Scientist: What surface does this minibinder cover at the start?

Colleague: It lies along the C-terminal helix of a prevent-host-death protein from Campylobacterota and the loop leading into it, and reaches a patch earlier in the chain. All structures and binding outcomes here are computed, not measured.

Scientist: The target sequence is: MQTVGIRDLQTNPAVLTHWLENKEFVMITKRGKPLGVATSFEDDILKHGFLESMVLLAFERGDISLGQLSKSLQLTKTQTMKLLAIHNIPITEYPLSEDIKGIKNFLS

The starting binder, with 63 residues, is: PSKEERLHERKKRIAVRGVLEGVNRVLAARPNLSDEEFAEAKRNVKETMASLAIQFGDPVLAN

Predicted starting complex, target first:
């Protein structure tokens, strides 16, 4: 794993390209704090992370159920609910009527 | 309720919450909007709610 600061990228941006072409996993930092990661499209971690991101997004949009999400991730429903909590994704049990009221007040 | 009914209701709630978030963004930006721009934002919200009423078969969304 390679670590690169934002200022280092400004002085030599080709370093990032070099690491990615050599399938290195790169952590990008700002003032010593992890800001993000970069990895090759050929990386198996990217493929698995892409699946997780897609099914979490699908659940957040309402396209799949909690049960479908847990099956896709190969997790129990309890584990899936903990993952959703880590990502701050609500399971959505709030009353629809309050949101409708707020919108109608705006339109009035 | 069936699995399909729960997904339908969940998707509707998420769509309506998205409209409300847009409303809150318009209200926050209000001092920087002309009266014409604000009126246009109201029309867009109204049209979106009418579309959701059709999409989800819920006429209350358009009232």
């Amino acid at each position: 794993m390679q670590t690169v600061g934002i200022r280092d990228l400004q002085t030599n941006p080709a370093v990032l390209t070099h690491w990615l072409e050599n399938k290195e996993f790169v952590m990008i930092t700002k003032r010593g704090k992890p800001l993000g990661v970069a990895t090759s499209f050929e990386d198996d971690i990217l493929k698995h992370g892409f699946l997780e991101s897609m099914v979490l997004l699908a659940f957040e949009r309402g396209d799949i159920s909690l049960g479908q999400l847990s099956k896709s991730l190969q997790l129990t429903k309890t584990q899936t609910m903990k993952l959703l909590a880590i990502h701050n994704i609500p399971i959505t049990e709030y009353p629809l009527s309050e949101d409708i009221k707020g919108i109608k007040n705006f339109l009035s | 309720p069936s699995k399909e009914e729960r997904l339908h209701e969940r998707k509707k709630r998420i769509a309506v919450r998205g409209v409300l978030e847009g409303v809150n963004r318009v209200l926050a930006a209000r001092p920087n909007l002309s009266d014409e721009e604000f009126a246009e934002a109201k029309r867009n919200v109204k049209e979106t709610m009418a579309s959701l009423a059709i999409q989800f078969g819920d006429p209350v969304l358009a009232n």

The opening round puts tyrosine in place of Leu20, in the binder's first helix. What happens?

Colleague: The mutation is predicted to be neutral. Either side chain rests against the target's Asp99, Gly102 and Ile103, so the ring finds no new partner. The starting design remains the incumbent, the best so far, on which each round builds.

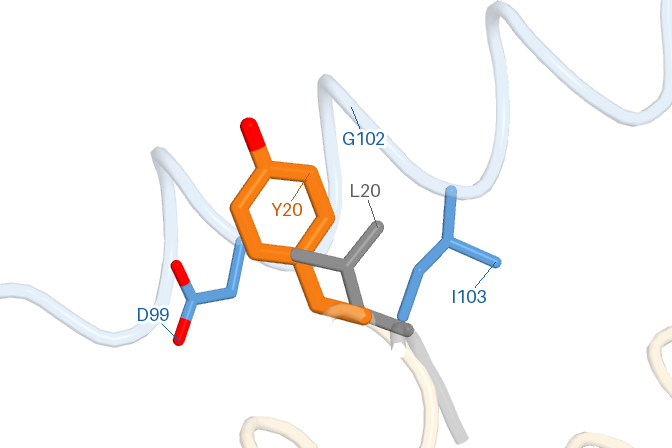
Tyrosine (orange) in place of Leu20 (gray), with target Asp99, Gly102 and Ile103 (blue). Here and below, any dashes link polar atoms that lie close in one sampled model; the discussion ignores those that don't recur across predictions.

Scientist: And threonine in place of Leu7?

Colleague: Predicted affinity is about the same, so leucine stays. Threonine gives up packing against target Ile64 and Ser65 and only grazes Gly62 and Asp63, suggesting that packing contributes little.

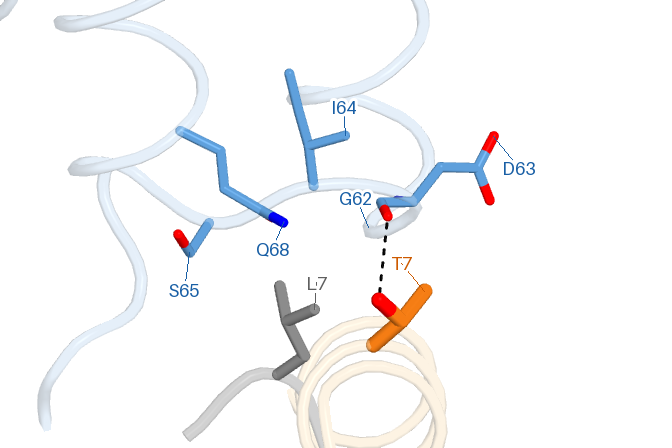
Threonine in place of Leu7, near target Gly62 through Ser65.

Scientist: Valine in place of Ile14?

Colleague: It is level by the score and isn't kept. The smaller side chain still reaches target Arg61 and also meets Gly62.

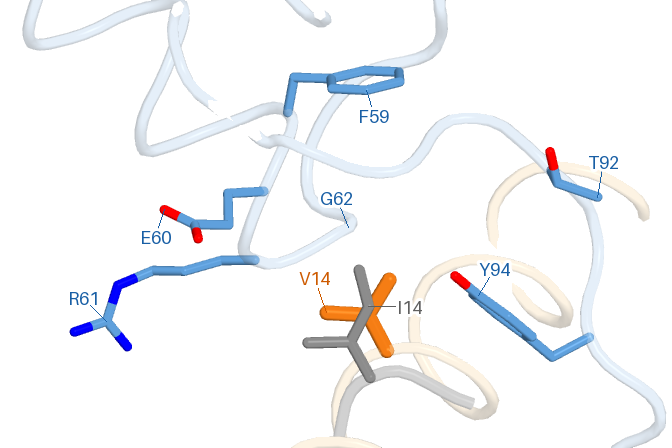
Valine in place of Ile14, near target Arg61 and Gly62.

Scientist: What about lysine in place of Arg13?

Colleague: Predicted affinity is far higher, making this the incumbent. Lysine keeps arginine's backbone hydrogen bond to target Tyr94 and its contact with Leu96, while also packing against Thr92 and Tyr94 and bonding to their backbone. Its ammonium group plausibly suits the loop's carbonyl oxygens. The pose adjusts too, with binder Arg6 and Arg10 gaining bonds to the target backbone.

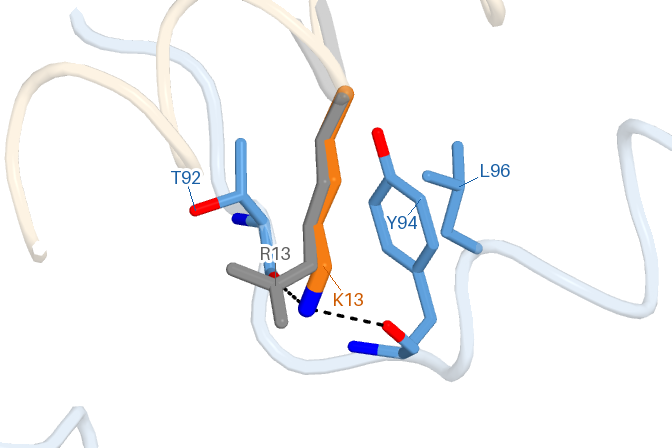
Lysine in place of Arg13, with target Thr92, Tyr94 and Leu96, the old binder overlaid on the new pose.

Scientist: Asparagine in place of Arg10, with glutamate in place of Gln55?

Colleague: The pair is predicted to impair binding and is dropped. Arg10 hydrogen-bonds to target Thr92 and the backbone of Glu60 and Pro90, whereas asparagine holds no lasting contact. That loss may be responsible, though position 55, in the second helix, can't be excluded despite having no stable target partner in either form.

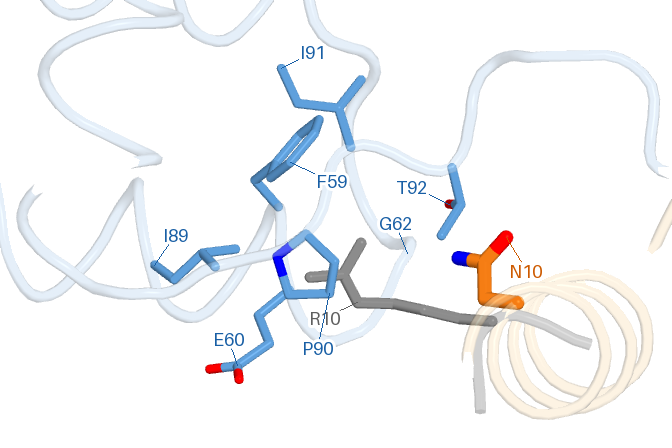
Asparagine in place of Arg10, near target Glu60, Pro90 and Thr92.

Scientist: Leucine in place of Arg6, with asparagine in place of Arg10?

Colleague: This pair is superior by the score, and both carry forward. Position 6 trades a salt bridge to target Asp63 and a bond to Gly62 for nonpolar contact with Pro90. Asn10 now bonds to the backbone of target Ile89 and Ile91, as a short amide can at close range. The first helix sits differently, with binder Lys3 pairing with target Glu60, and binder Ile14 facing target Met81. Asparagine's usefulness apparently depends on its surroundings.

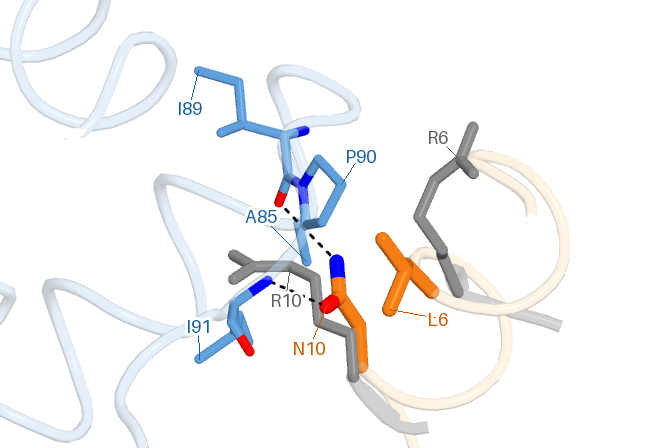
Leucine in place of Arg6 and asparagine in place of Arg10, with target Ile89, Pro90 and Ile91, the old binder overlaid on the new pose.

Scientist: Methionine in place of Val23?

Colleague: By the model, it is about equally likely to bind, so valine stays. Methionine keeps target Phe106 and extends to Ile103, but the added contact brings no clear gain.

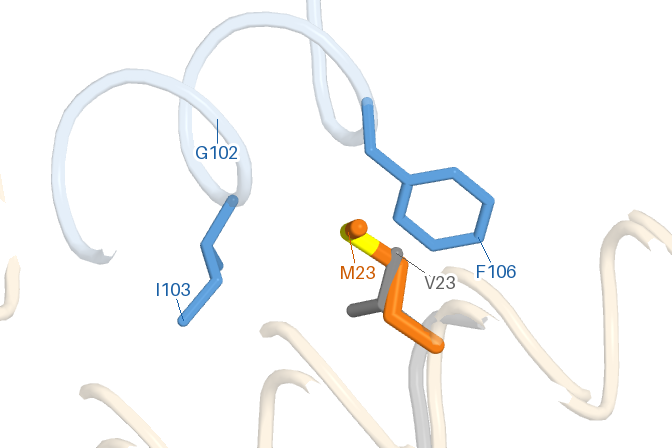
Methionine in place of Val23, beside target Ile103 and Phe106.

Scientist: How does valine in place of Ile14 fare on this incumbent?

Colleague: Predicted affinity is far lower, and it is discarded. Isoleucine now lies against target Met81, Lys82 and Ile91. Valine, one carbon shorter, misses Ile91, and binder Lys3 loses its salt bridge. A mutation tolerated in the earlier pose seems to leave a gap in this one.

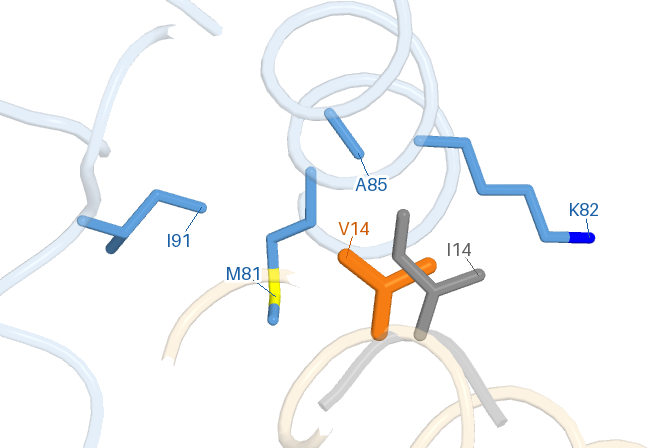
Valine in place of Ile14, with target Met81, Lys82 and Ile91.

Scientist: Leucine in place of Ile14, plus serine in place of Glu21?

Colleague: That is far inferior by the score, so neither stays. Leucine also misses target Ile91, hinting that shape matters as well as size. Serine loses glutamate's hydrogen bond to target Thr78, so either mutation could contribute.

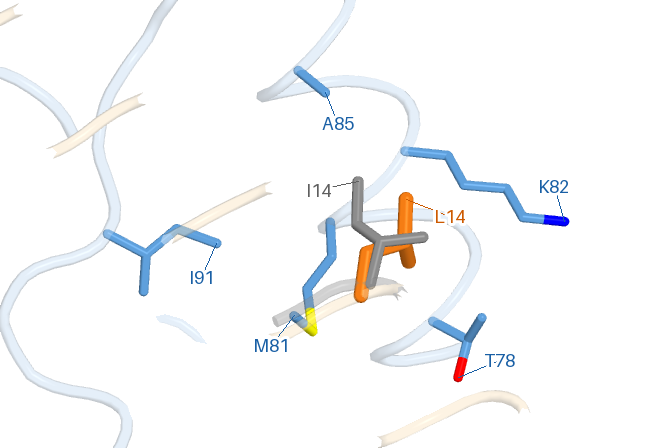
Leucine in place of Ile14, with target Thr78, Met81, Lys82 and Ile91.

Scientist: Tyrosine in place of Val45, and glutamine in place of Asn63?

Colleague: Together they are predicted to be neutral, and the incumbent stands. In the second helix, tyrosine retains target Phe106 but loses Leu107. The binder's terminal residue only brushes target Lys104 either way.

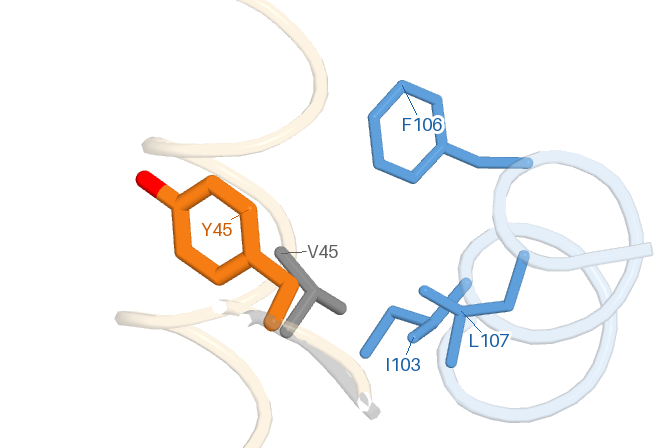
Tyrosine in place of Val45, near target Phe106 and Leu107.

Scientist: Lysine in place of Glu21?

Colleague: It is predicted to be strongly deleterious, so glutamate remains. Lysine touches target Thr78 but loses the hydrogen bond. Unlike glutamate, its side chain cannot accept one, and its positive charge may be unwelcome on a target helix bearing Lys77 and Lys82.

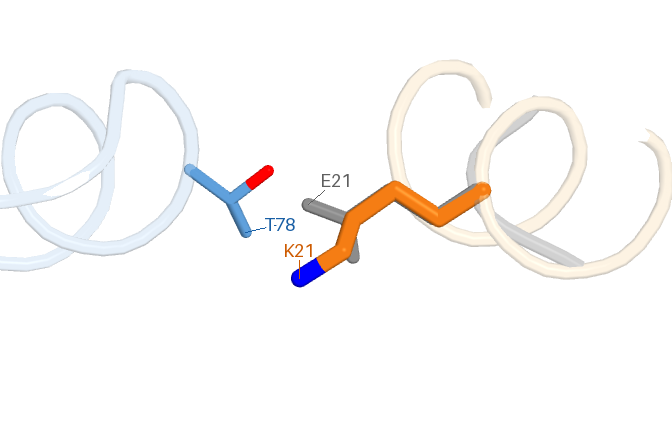
Lysine in place of Glu21, beside target Thr78.

Scientist: Isoleucine in place of Lys13, with glutamate in place of Val16?

Colleague: The design is far less likely to bind, by the model, and is set aside. No reliable arrangement of the complex emerges, so only the old contacts offer clues. Isoleucine's side chain couldn't make lysine's bond to the backbone of target Ile91, and glutamate would put a negative charge where valine meets target Leu96 and Asp99.

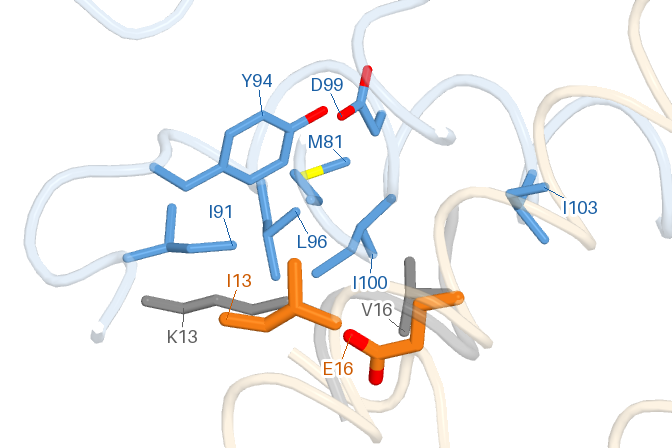
Isoleucine in place of Lys13 and glutamate in place of Val16, with target Ile91, Tyr94, Leu96 and Asp99.

Scientist: Alanine in place of Ile14, and glutamine in place of Arg17?

Colleague: They are predicted to impair binding severely and aren't kept. Of isoleucine's three target partners, alanine retains only Met81. Glutamine bonds to target Tyr94 but forfeits arginine's salt bridge with Asp99 and contact with Thr78. The two effects can't be separated.

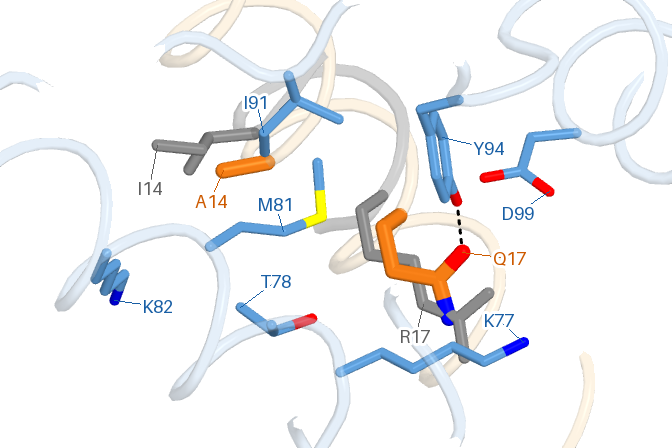
Alanine in place of Ile14 and glutamine in place of Arg17, with target Met81, Ile91, Tyr94 and Asp99.

Scientist: Lysine in place of Leu20, with methionine in place of Val23?

Colleague: The combination is predicted to improve binding and becomes the incumbent. Lysine gives up leucine's contact with target Ile103 and forms a salt bridge to Asp99, while methionine covers Ile103 and Phe106. Since methionine alone is neutral, the charge pair probably helps, perhaps with methionine supplying the packing that lysine vacates.

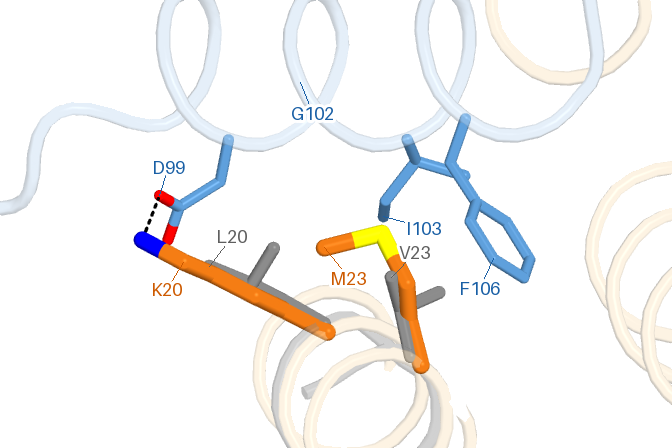
Lysine in place of Leu20 and methionine in place of Val23, with target Asp99, Ile103 and Phe106.

Scientist: Threonine in place of Leu7, and leucine in place of Lys20?

Colleague: Predicted affinity is lower, so both are dropped. Position 20 regains target Ile103 but loses the salt bridge. Threonine fails to hold target Asn88, Ile89 and Pro90, which binder Leu7 covers in this pose. Both losses plausibly count.

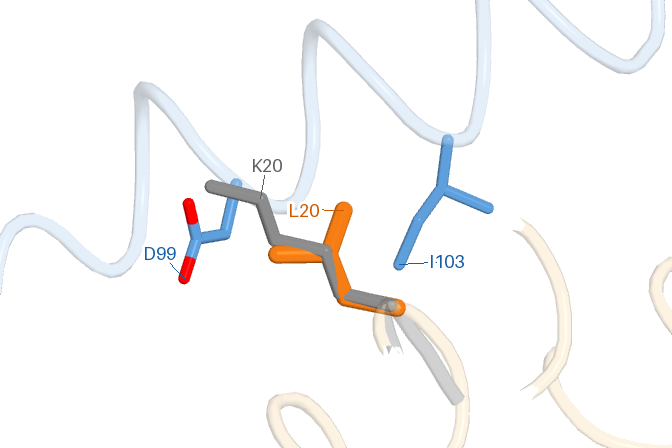
Leucine in place of Lys20, beside target Asp99 and Ile103.

Scientist: Glutamate in place of Leu7?

Colleague: It is inferior by the score, and leucine stays. Glutamate merely skims target Asn88, and binder Lys3 and Asn10 lose contact with target Pro90. A charged group seems poorly suited to this largely nonpolar stretch.

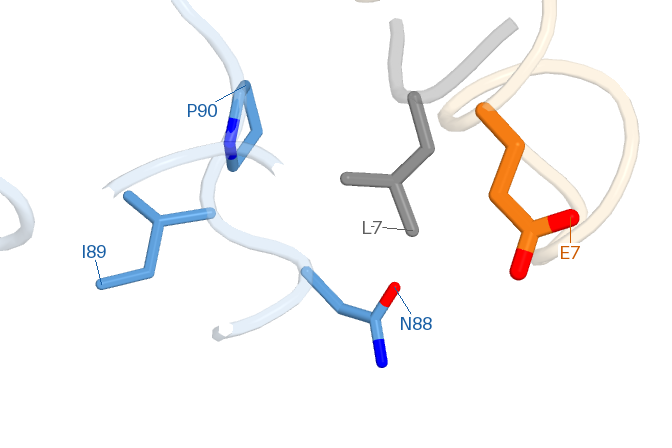
Glutamate in place of Leu7, with target Asn88, Ile89 and Pro90.

Scientist: Which design is best overall?

Colleague: The one carrying Leu6, Asn10, Lys13, Lys20 and Met23. Its predicted affinity is far higher than the starting design's, and its interface is modelled with confidence.

Its sequence is: PSKEELLHENKKKIAVRGVKEGMNRVLAARPNLSDEEFAEAKRNVKETMASLAIQFGDPVLAN

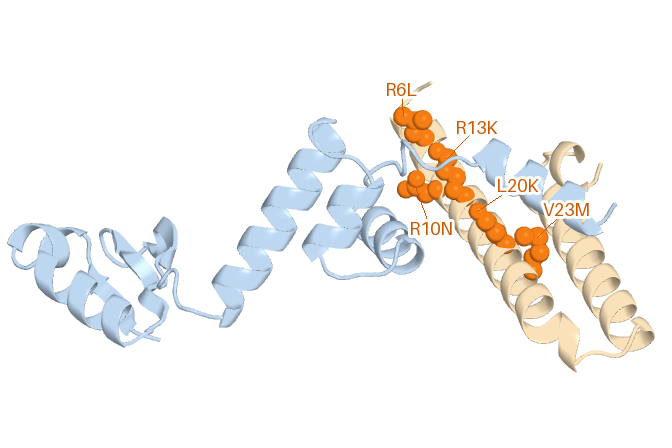
The final complex, target pale blue and binder pale orange, with side chains that differ from the start as orange spheres.

Scientist: So what does this target want from a binder?

Colleague: Along the target loop from Asn88 to Tyr94, the predictions favor nonpolar packing from binder Leu6 and Leu7, with Asn10 and Lys13 donating hydrogen bonds to the backbone. They favor isoleucine at binder position 14 to span target Met81 and Ile91, and binder Arg17 and Glu21 beside target Thr78.

On the target's last helix, they favor a positive residue at binder position 20 facing Asp99. Target Ile103, Phe106 and Leu107 get hydrophobic cover from binder residues including Met23, Phe38 and Val45, though extra bulk there brings no clear predicted gain by itself.

In the final pose, the predictions argue against shortening or reshaping binder Ile14, making Leu7 polar, or reversing the charge of Glu21. They also disfavor combining a nonpolar residue at binder position 13 with an acidic one at 16.